# Substitutions in a minibinder for a bacterial DUF5659 protein

A lone proline marks the spot where a short strand of this target gives way to a helix rich in lysines and aromatic rings. The target is a bacterial DUF5659 domain-containing protein, possibly just one domain of it, and the binder is a 94-residue minibinder.

Target sequence: MKNLPDQPETFSTADLGIAVFLITLGHELVRTNVIDQRRLVFHFRRKDNTDSLISKYLTGDAKAPAKKLFENYRSLRALAFAGTNNLK

Starting binder: SKKLKELEKKVDKLLDEDDEEVDVNSDLFKAVKGKNPKINFKKFESKNIFLGVLFLRILVDEDEEEDDEDDDDNFELVIEMYKEILEALKKRKQ

This is the structural model for those sequences.
């Protein structure tokens, strides 16, 4: 019996900027996986404010601490680079 | 590559004393891939110097993914922009 696709408990994205922003604001990264041997997808546990934060990020109203943003960007980029290069 | 890493460390040291919030949006990541990176850099740097630094870090990391090792013009452009940030940070500390 197939599960109907509706409100999933996770938010998934291949956008590094969204992923860095969510981690910096305290979201839990639950799992990652590679698609098409090229892109890493980040899966976050949804919180009550996940959709609001994504909307603010897309409209330019989001704020984040700069030092954490730099550190998390480096960490997630390294993870994405390693994940896609290891699939030869 | 060594010269860029030295400039990056100097900027990071000066930023450690200023832990500020910055405006973050999707336009930052799109602008890095735009056709005029120096103009886009100045746009973000003028809003907040931390945004300028973030722009440069993304630009450097995205260039490495493209394996464009023969493009010395991009390297010198990034060096010039880091030097501008370093000078601006030194003026702030006076």

All structures and changes in binding here are computed, and none is measured. Each design is made from the best design so far and compared with it. At the outset, the model cannot place the binder on the target with confidence.

## Design 1: F29M

Problem: The binder's Phe29, in helix 2, has no known partner yet. What happens when its ring becomes a flexible methionine?

Solution: Predicted binding is reduced, and the substitution is dropped. The placement remains uncertain, so no contact explains the loss.

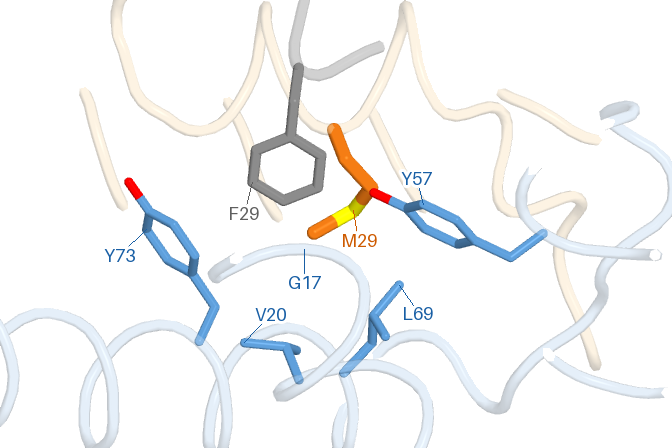
F29M near the target's Gly17, Val20, Tyr57, Leu69 and Tyr73, with the old side chain in gray, the new one in orange and target residues in blue. Only one of the repeated predictions is pictured each time, with dashes for its possible hydrogen bonds; the text follows the consensus of the predictions, so the two can differ.

## Design 2: L54M

Problem: The binder's Leu54 lies in helix 4, also without reliable contacts. Does unbranched methionine make a difference?

Solution: Predicted binding is essentially unchanged. The two side chains are similarly large and nonpolar, and neither gives a settled pose. Leucine stays.

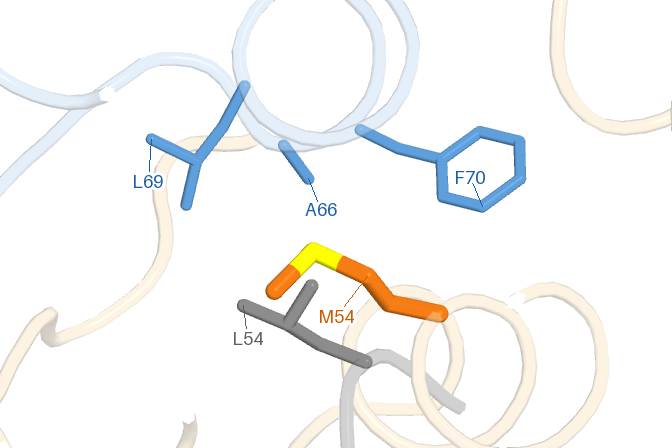
L54M near the target's Ala66, Leu69 and Phe70.

## Design 3: F50N and E64Y

Problem: The binder trades Phe50 in helix 4 for polar asparagine, and Glu64 in a loop for tyrosine. Neither old residue has defined contacts. How does the pair fare?

Solution: This design is less likely to bind, by the model, and is set aside. Its pose is unresolved, and the effects of losing a ring and losing a charge cannot be separated.

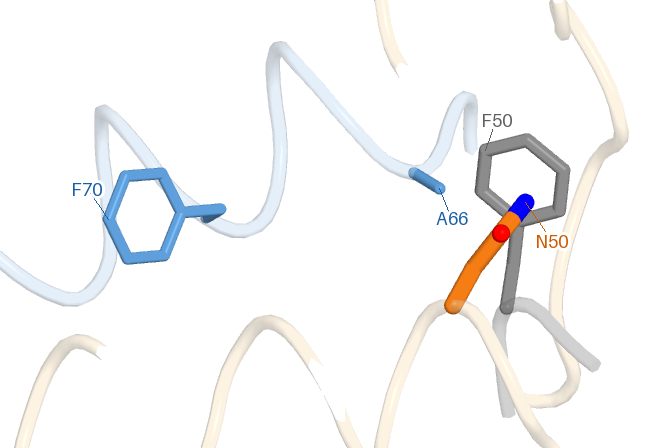
F50N near the target's Ala66 and Phe70.

## Design 4: R57M

Problem: The binder's Arg57, in helix 4, has no established partner. What does an uncharged methionine do here?

Solution: Computed binding goes down, so arginine remains. With neither version placed reliably, the cause is unclear.

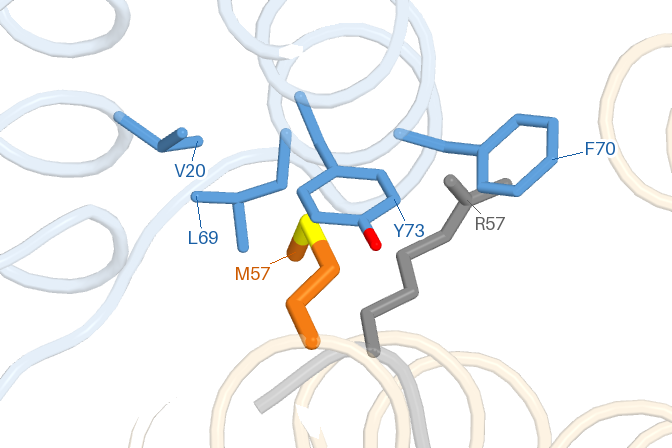
R57M near the target's Val20, Leu69, Phe70 and Tyr73, with the old binder laid onto the new pose.

## Design 5: N25A

Problem: The binder's Asn25 sits in the loop before helix 2, its contacts undetermined. What follows from trimming it to alanine?

Solution: Predicted binding stays about level. Ala25 only grazes the target's Tyr57 and Gly60, apparently too lightly to matter, and is not carried forward.

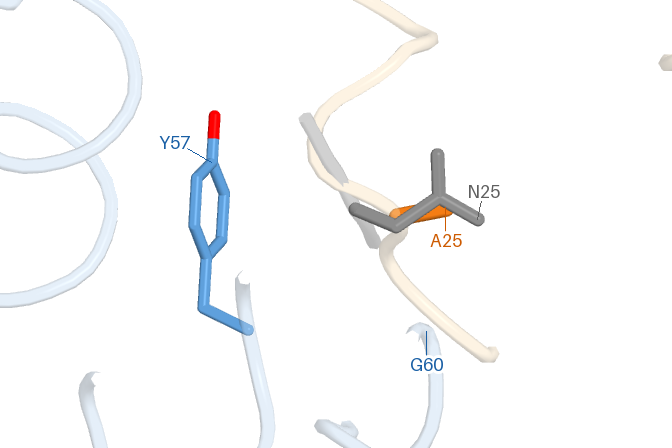
N25A near the target's Tyr57 and Gly60.

## Design 6: E8D and L54K

Problem: The binder's Glu8 in helix 1 shortens to aspartate, while its Leu54 becomes lysine. Neither has a known contact. What is the combined effect?

Solution: The pair is predicted to impair binding and is discarded. A charge may be unwelcome at a formerly nonpolar position, but the pose is uncertain and E8D could contribute.

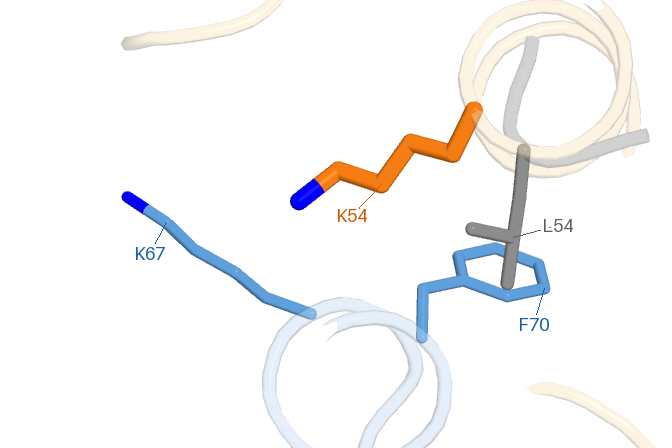
L54K near the target's Lys67 and Phe70, with the old binder laid onto the new pose.

## Design 7: D16E

Problem: The binder's Asp16, in helix 1, has no assigned contacts. Does a longer acid change anything?

Solution: The model finds about the same binding either way. The charge is preserved, no clear pose emerges, and aspartate stays.

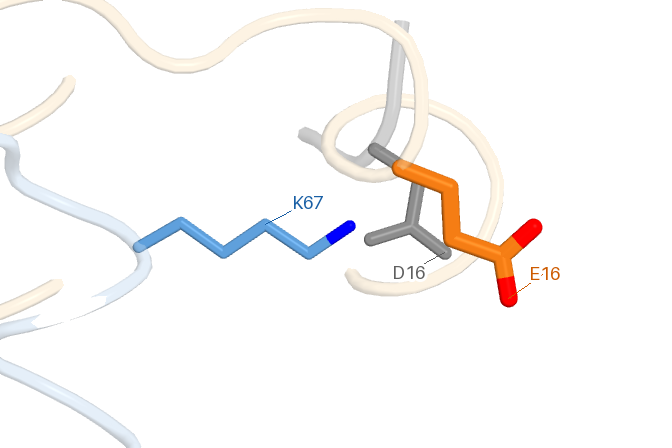
D16E near the target's Lys67.

## Design 8: E20R and S26F

Problem: The binder's loop residue Glu20 reverses its charge, and its Ser26, at the start of helix 2, becomes bulky phenylalanine. Neither has a defined partner. How does the model respond?

Solution: Predicted binding is reduced. An uncertain placement leaves no way to assign the loss to either substitution, and the starting binder remains the best design so far.

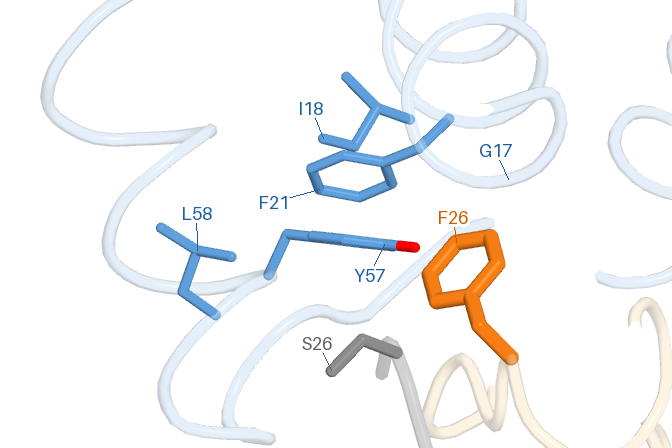
S26F near the target's Gly17, Ile18, Phe21, Tyr57 and Leu58.

## Design 9: E21W and E65F

Problem: Two binder glutamates without established contacts become aromatic: Glu21 in strand 1 and Glu65 in a loop. What do the rings do?

Solution: Predicted binding is improved, and both substitutions are carried forward. The binder now has a defined pose, with Trp21 resting against the target's Leu25, Lys63, Ala64 and Pro65. Phe65 of the binder makes no consistent contact.

A broad indole ring suits a surface of leucine, proline and the carbon stem of a lysine. That makes tryptophan a plausible source of the gain, although neither substitution is tested alone.

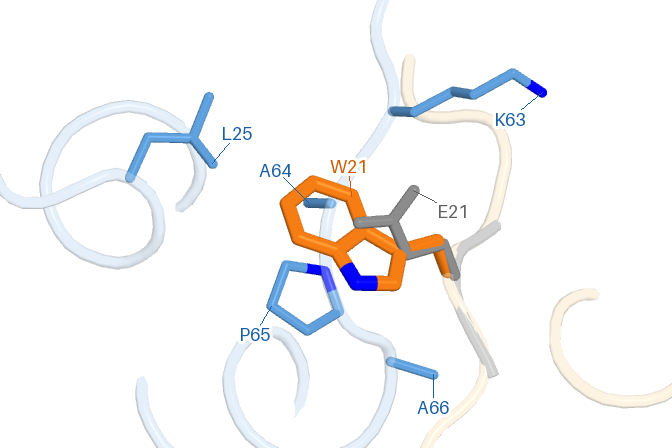
E21W near the target's Leu25, Lys63, Ala64, Pro65 and Ala66.

## Design 10: L54V

Problem: In this pose, the binder's Leu54 leans on the target's Leu69 and Phe70. What happens with the shorter valine?

Solution: Computed binding goes up, making this the best design so far. Val54 touches the target's Ala66 instead. The binder's Phe29 also gains contact with target Val20, and its Asp61 with target Arg74.

A compact nonpolar side chain may let helix 4 settle more comfortably. That would fit the lack of gain from methionine and from the lysine-containing pair, though both were tried before there was a clear pose.

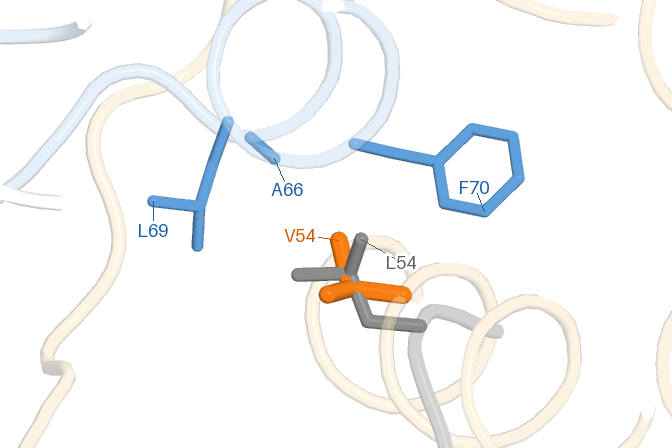
L54V near the target's Ala66, Leu69 and Phe70.

## Design 11: F29L and D61S

Problem: The binder's Phe29 contacts the target's Gly17, Val20 and Tyr73. Its Asp61, in helix 4, touches target Tyr73 and forms a salt bridge with target Arg74. What if they become leucine and serine?

Solution: The design is far less likely to bind, by the model, and is dropped. The pose becomes uncertain again. Leucine lacks the flat ring and serine lacks the charge, so either could be responsible. The earlier loss with F29M is consistent with a role for the ring.

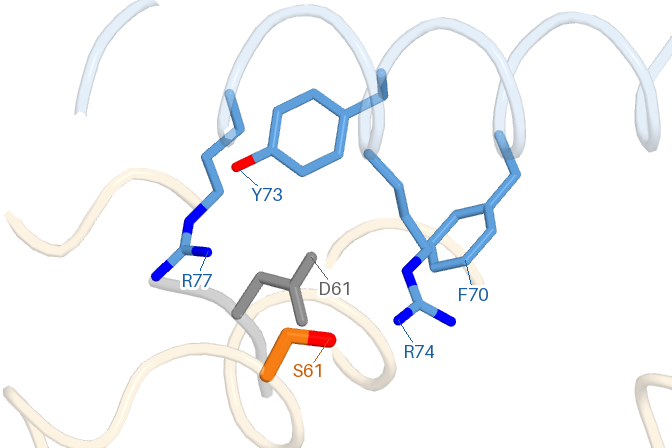
D61S near the target's Phe70, Tyr73, Arg74 and Arg77.

## Design 12: E20D

Problem: The binder's Glu20 makes a backbone-to-backbone hydrogen bond with the target's Ala66. Does the length of its side chain matter?

Solution: Computed binding falls sharply, and glutamate is retained. Asp20 keeps that hydrogen bond, but the neighboring binder Asp19 loses its packing against target Lys67 and its hydrogen bond to the backbone of target Lys68. The binder's Asp61 also loses packing against target Arg74.

Aspartate favors different backbone shapes from glutamate and may shift the loop. A substitution that preserves charge can still disturb its neighbors.

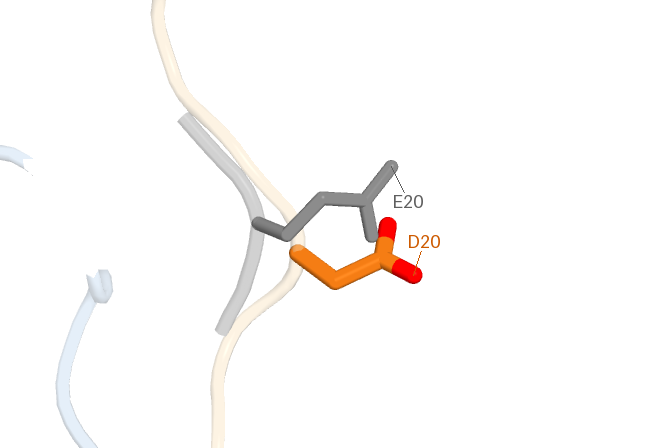
E20D, with no target residue close enough to be drawn.

## Design 13: V24A

Problem: The binder's loop residue Val24 nestles among the target's Phe21, Ala62, Lys63 and Leu69, and its backbone hydrogen-bonds to that of Ala62. What does alanine do in its place?

Solution: It is predicted to weaken binding greatly, so valine stays. The model can no longer place the binder reliably. Removing two methyl groups probably leaves a nonpolar hollow underfilled and the nearby backbone pairing less secure.

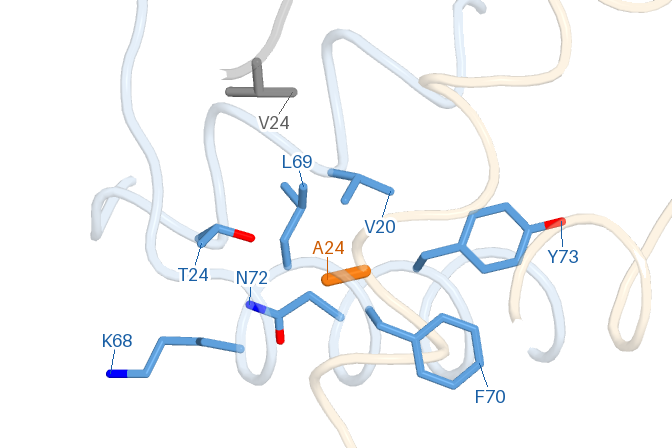
V24A laid onto the earlier design's pose, with target residues including Val20, Leu69, Phe70 and Tyr73.

## Design 14: S26P

Problem: The binder's Ser26 touches the target's Tyr57. How does proline fare at the start of helix 2?

Solution: Predicted binding is greatly improved, and this becomes the best design so far. Pro26 contacts both Tyr57 and Leu58 of the target. The binder's Val24 now reaches target Tyr57 too, while its Phe29 loses touch with target Val20.

Proline is well tolerated in a helix's first turn, where it probably stiffens the backbone while offering a small nonpolar ring. Phenylalanine here, alongside E20R, brought no gain, so shape may matter more than greasiness alone.

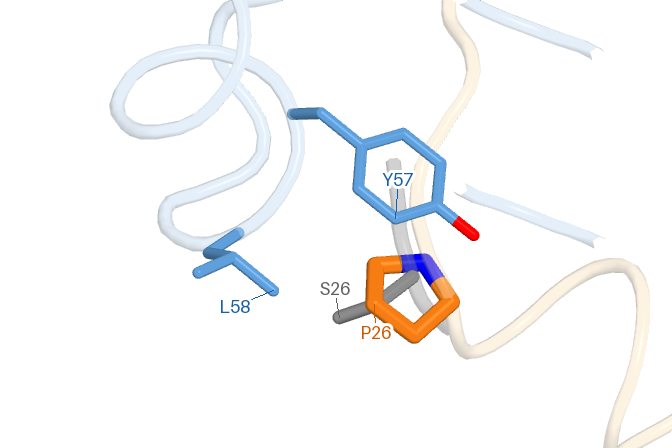
S26P near the target's Tyr57 and Leu58.

## Design 15: F50L and R57H

Problem: In the binder's helix 4, Phe50 just brushes the target's Ala66, and Arg57 lies against the target's Phe70. What comes of leucine and histidine at these positions?

Solution: Predicted binding is strongly reduced, and the pair is dropped. Both new residues keep the old partners, but the binder's Asp19 loses contact with target Pro65 and its hydrogen bonds to the backbone of target Ala66 and Lys67.

A new salt bridge from binder Asp16 to target Lys67, and contact between binder Val24 and target Ala64, do not compensate. The binder may have shifted, though neither substitution can be singled out.

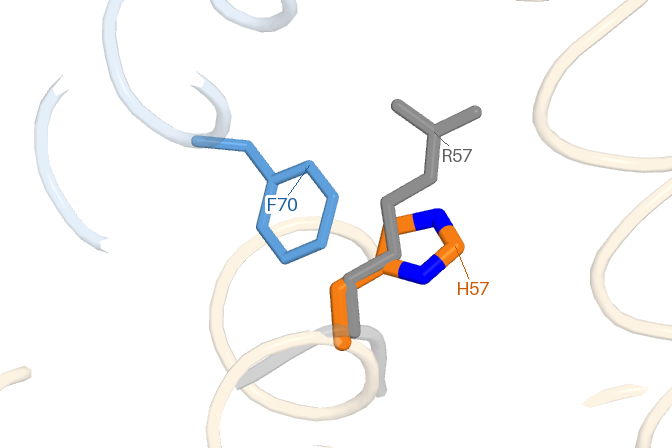
R57H near the target's Phe70.

## Design 16: N74G

Problem: The binder's Asn74, in helix 5, makes no lasting contact with the target. Does glycine matter there?

Solution: Computed binding goes down, and asparagine stays. Gly74 has no consistent contact either. The binder's Asp16 gains a salt bridge with target Lys67 and its Phe29 touches target Val20, but its Arg57 comes close to the like-charged target Arg74. Glycine may loosen the helix, an indirect effect that the contacts do not establish.

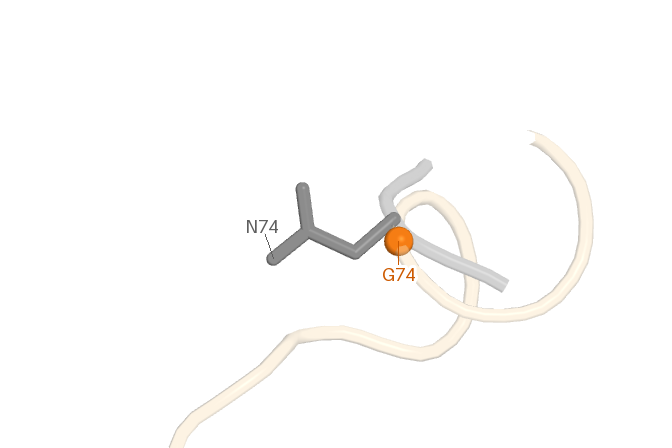
N74G, with no target residue close enough to be drawn.

## Design 17: D19S

Problem: The binder's loop residue Asp19 touches the target's Pro65 and Lys67 and hydrogen-bonds to the backbone of target Ala66, Lys67 and Lys68. What happens with serine?

Solution: The substitution is predicted to impair binding and is not kept. Ser19 only skims target Pro65, and the hydrogen bonds disappear, although binder Phe29 regains target Val20.

Backbone NH groups are exposed at the start of a helix. Aspartate's carboxylate probably caps this target helix in a way that serine's short, neutral side chain cannot match.

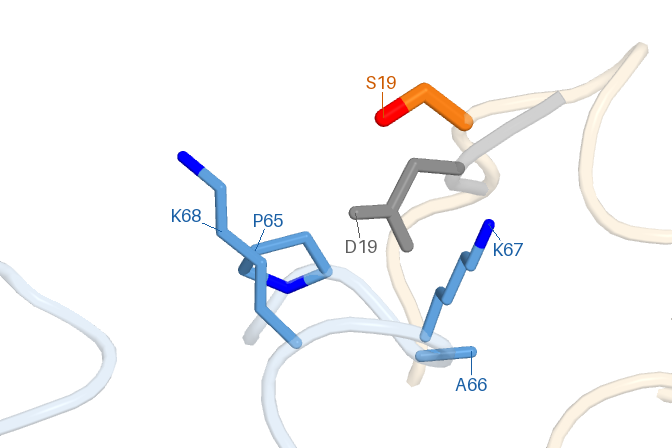
D19S near the target's Pro65, Ala66, Lys67 and Lys68.

## What this target wants

Design 14 is the overall best, carrying E21W, E65F, L54V and S26P. Its modelled interface is confident, and it is predicted to bind far better than the starting binder.

Final binder: SKKLKELEKKVDKLLDEDDEWVDVNPDLFKAVKGKNPKINFKKFESKNIFLGVVFLRILVDEDEFEDDEDDDDNFELVIEMYKEILEALKKRKQ

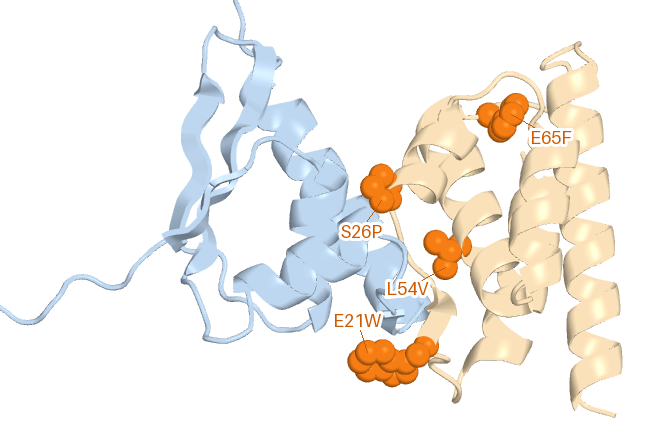
The final complex, with the target in pale blue, the binder in pale orange and side chains that differ from the start as orange spheres.

The predictions favor a binder that pairs with the target's short strand. The backbones of binder Glu20, Val22 and Val24 hydrogen-bond to target Ala66, Ala64 and Ala62, respectively. Beside them, binder Asp19 caps the target helix and binder Asp23 forms a salt bridge with target Lys63.

They also favor well-fitted nonpolar side chains on the binder: valine at 24 by target Phe21 and Leu69, proline at 26 against target Tyr57 and Leu58, phenylalanine at 29 by target Tyr73, and compact valine at 54 over target Ala66. Tryptophan at 21 covers target Leu25 and Pro65, though it arrives as one of a pair.

The binder's Arg57 and Ile58 cover target Phe70, while its Asp61, Glu62 and Glu64 form salt bridges with target Arg77. Acids appear to suit this edge, but none of the three is tested alone.

The predictions argue against shortening the binder's side chains at 19, 20 or 24, putting methionine at 29 or 57, or introducing glycine at 74 in helix 5.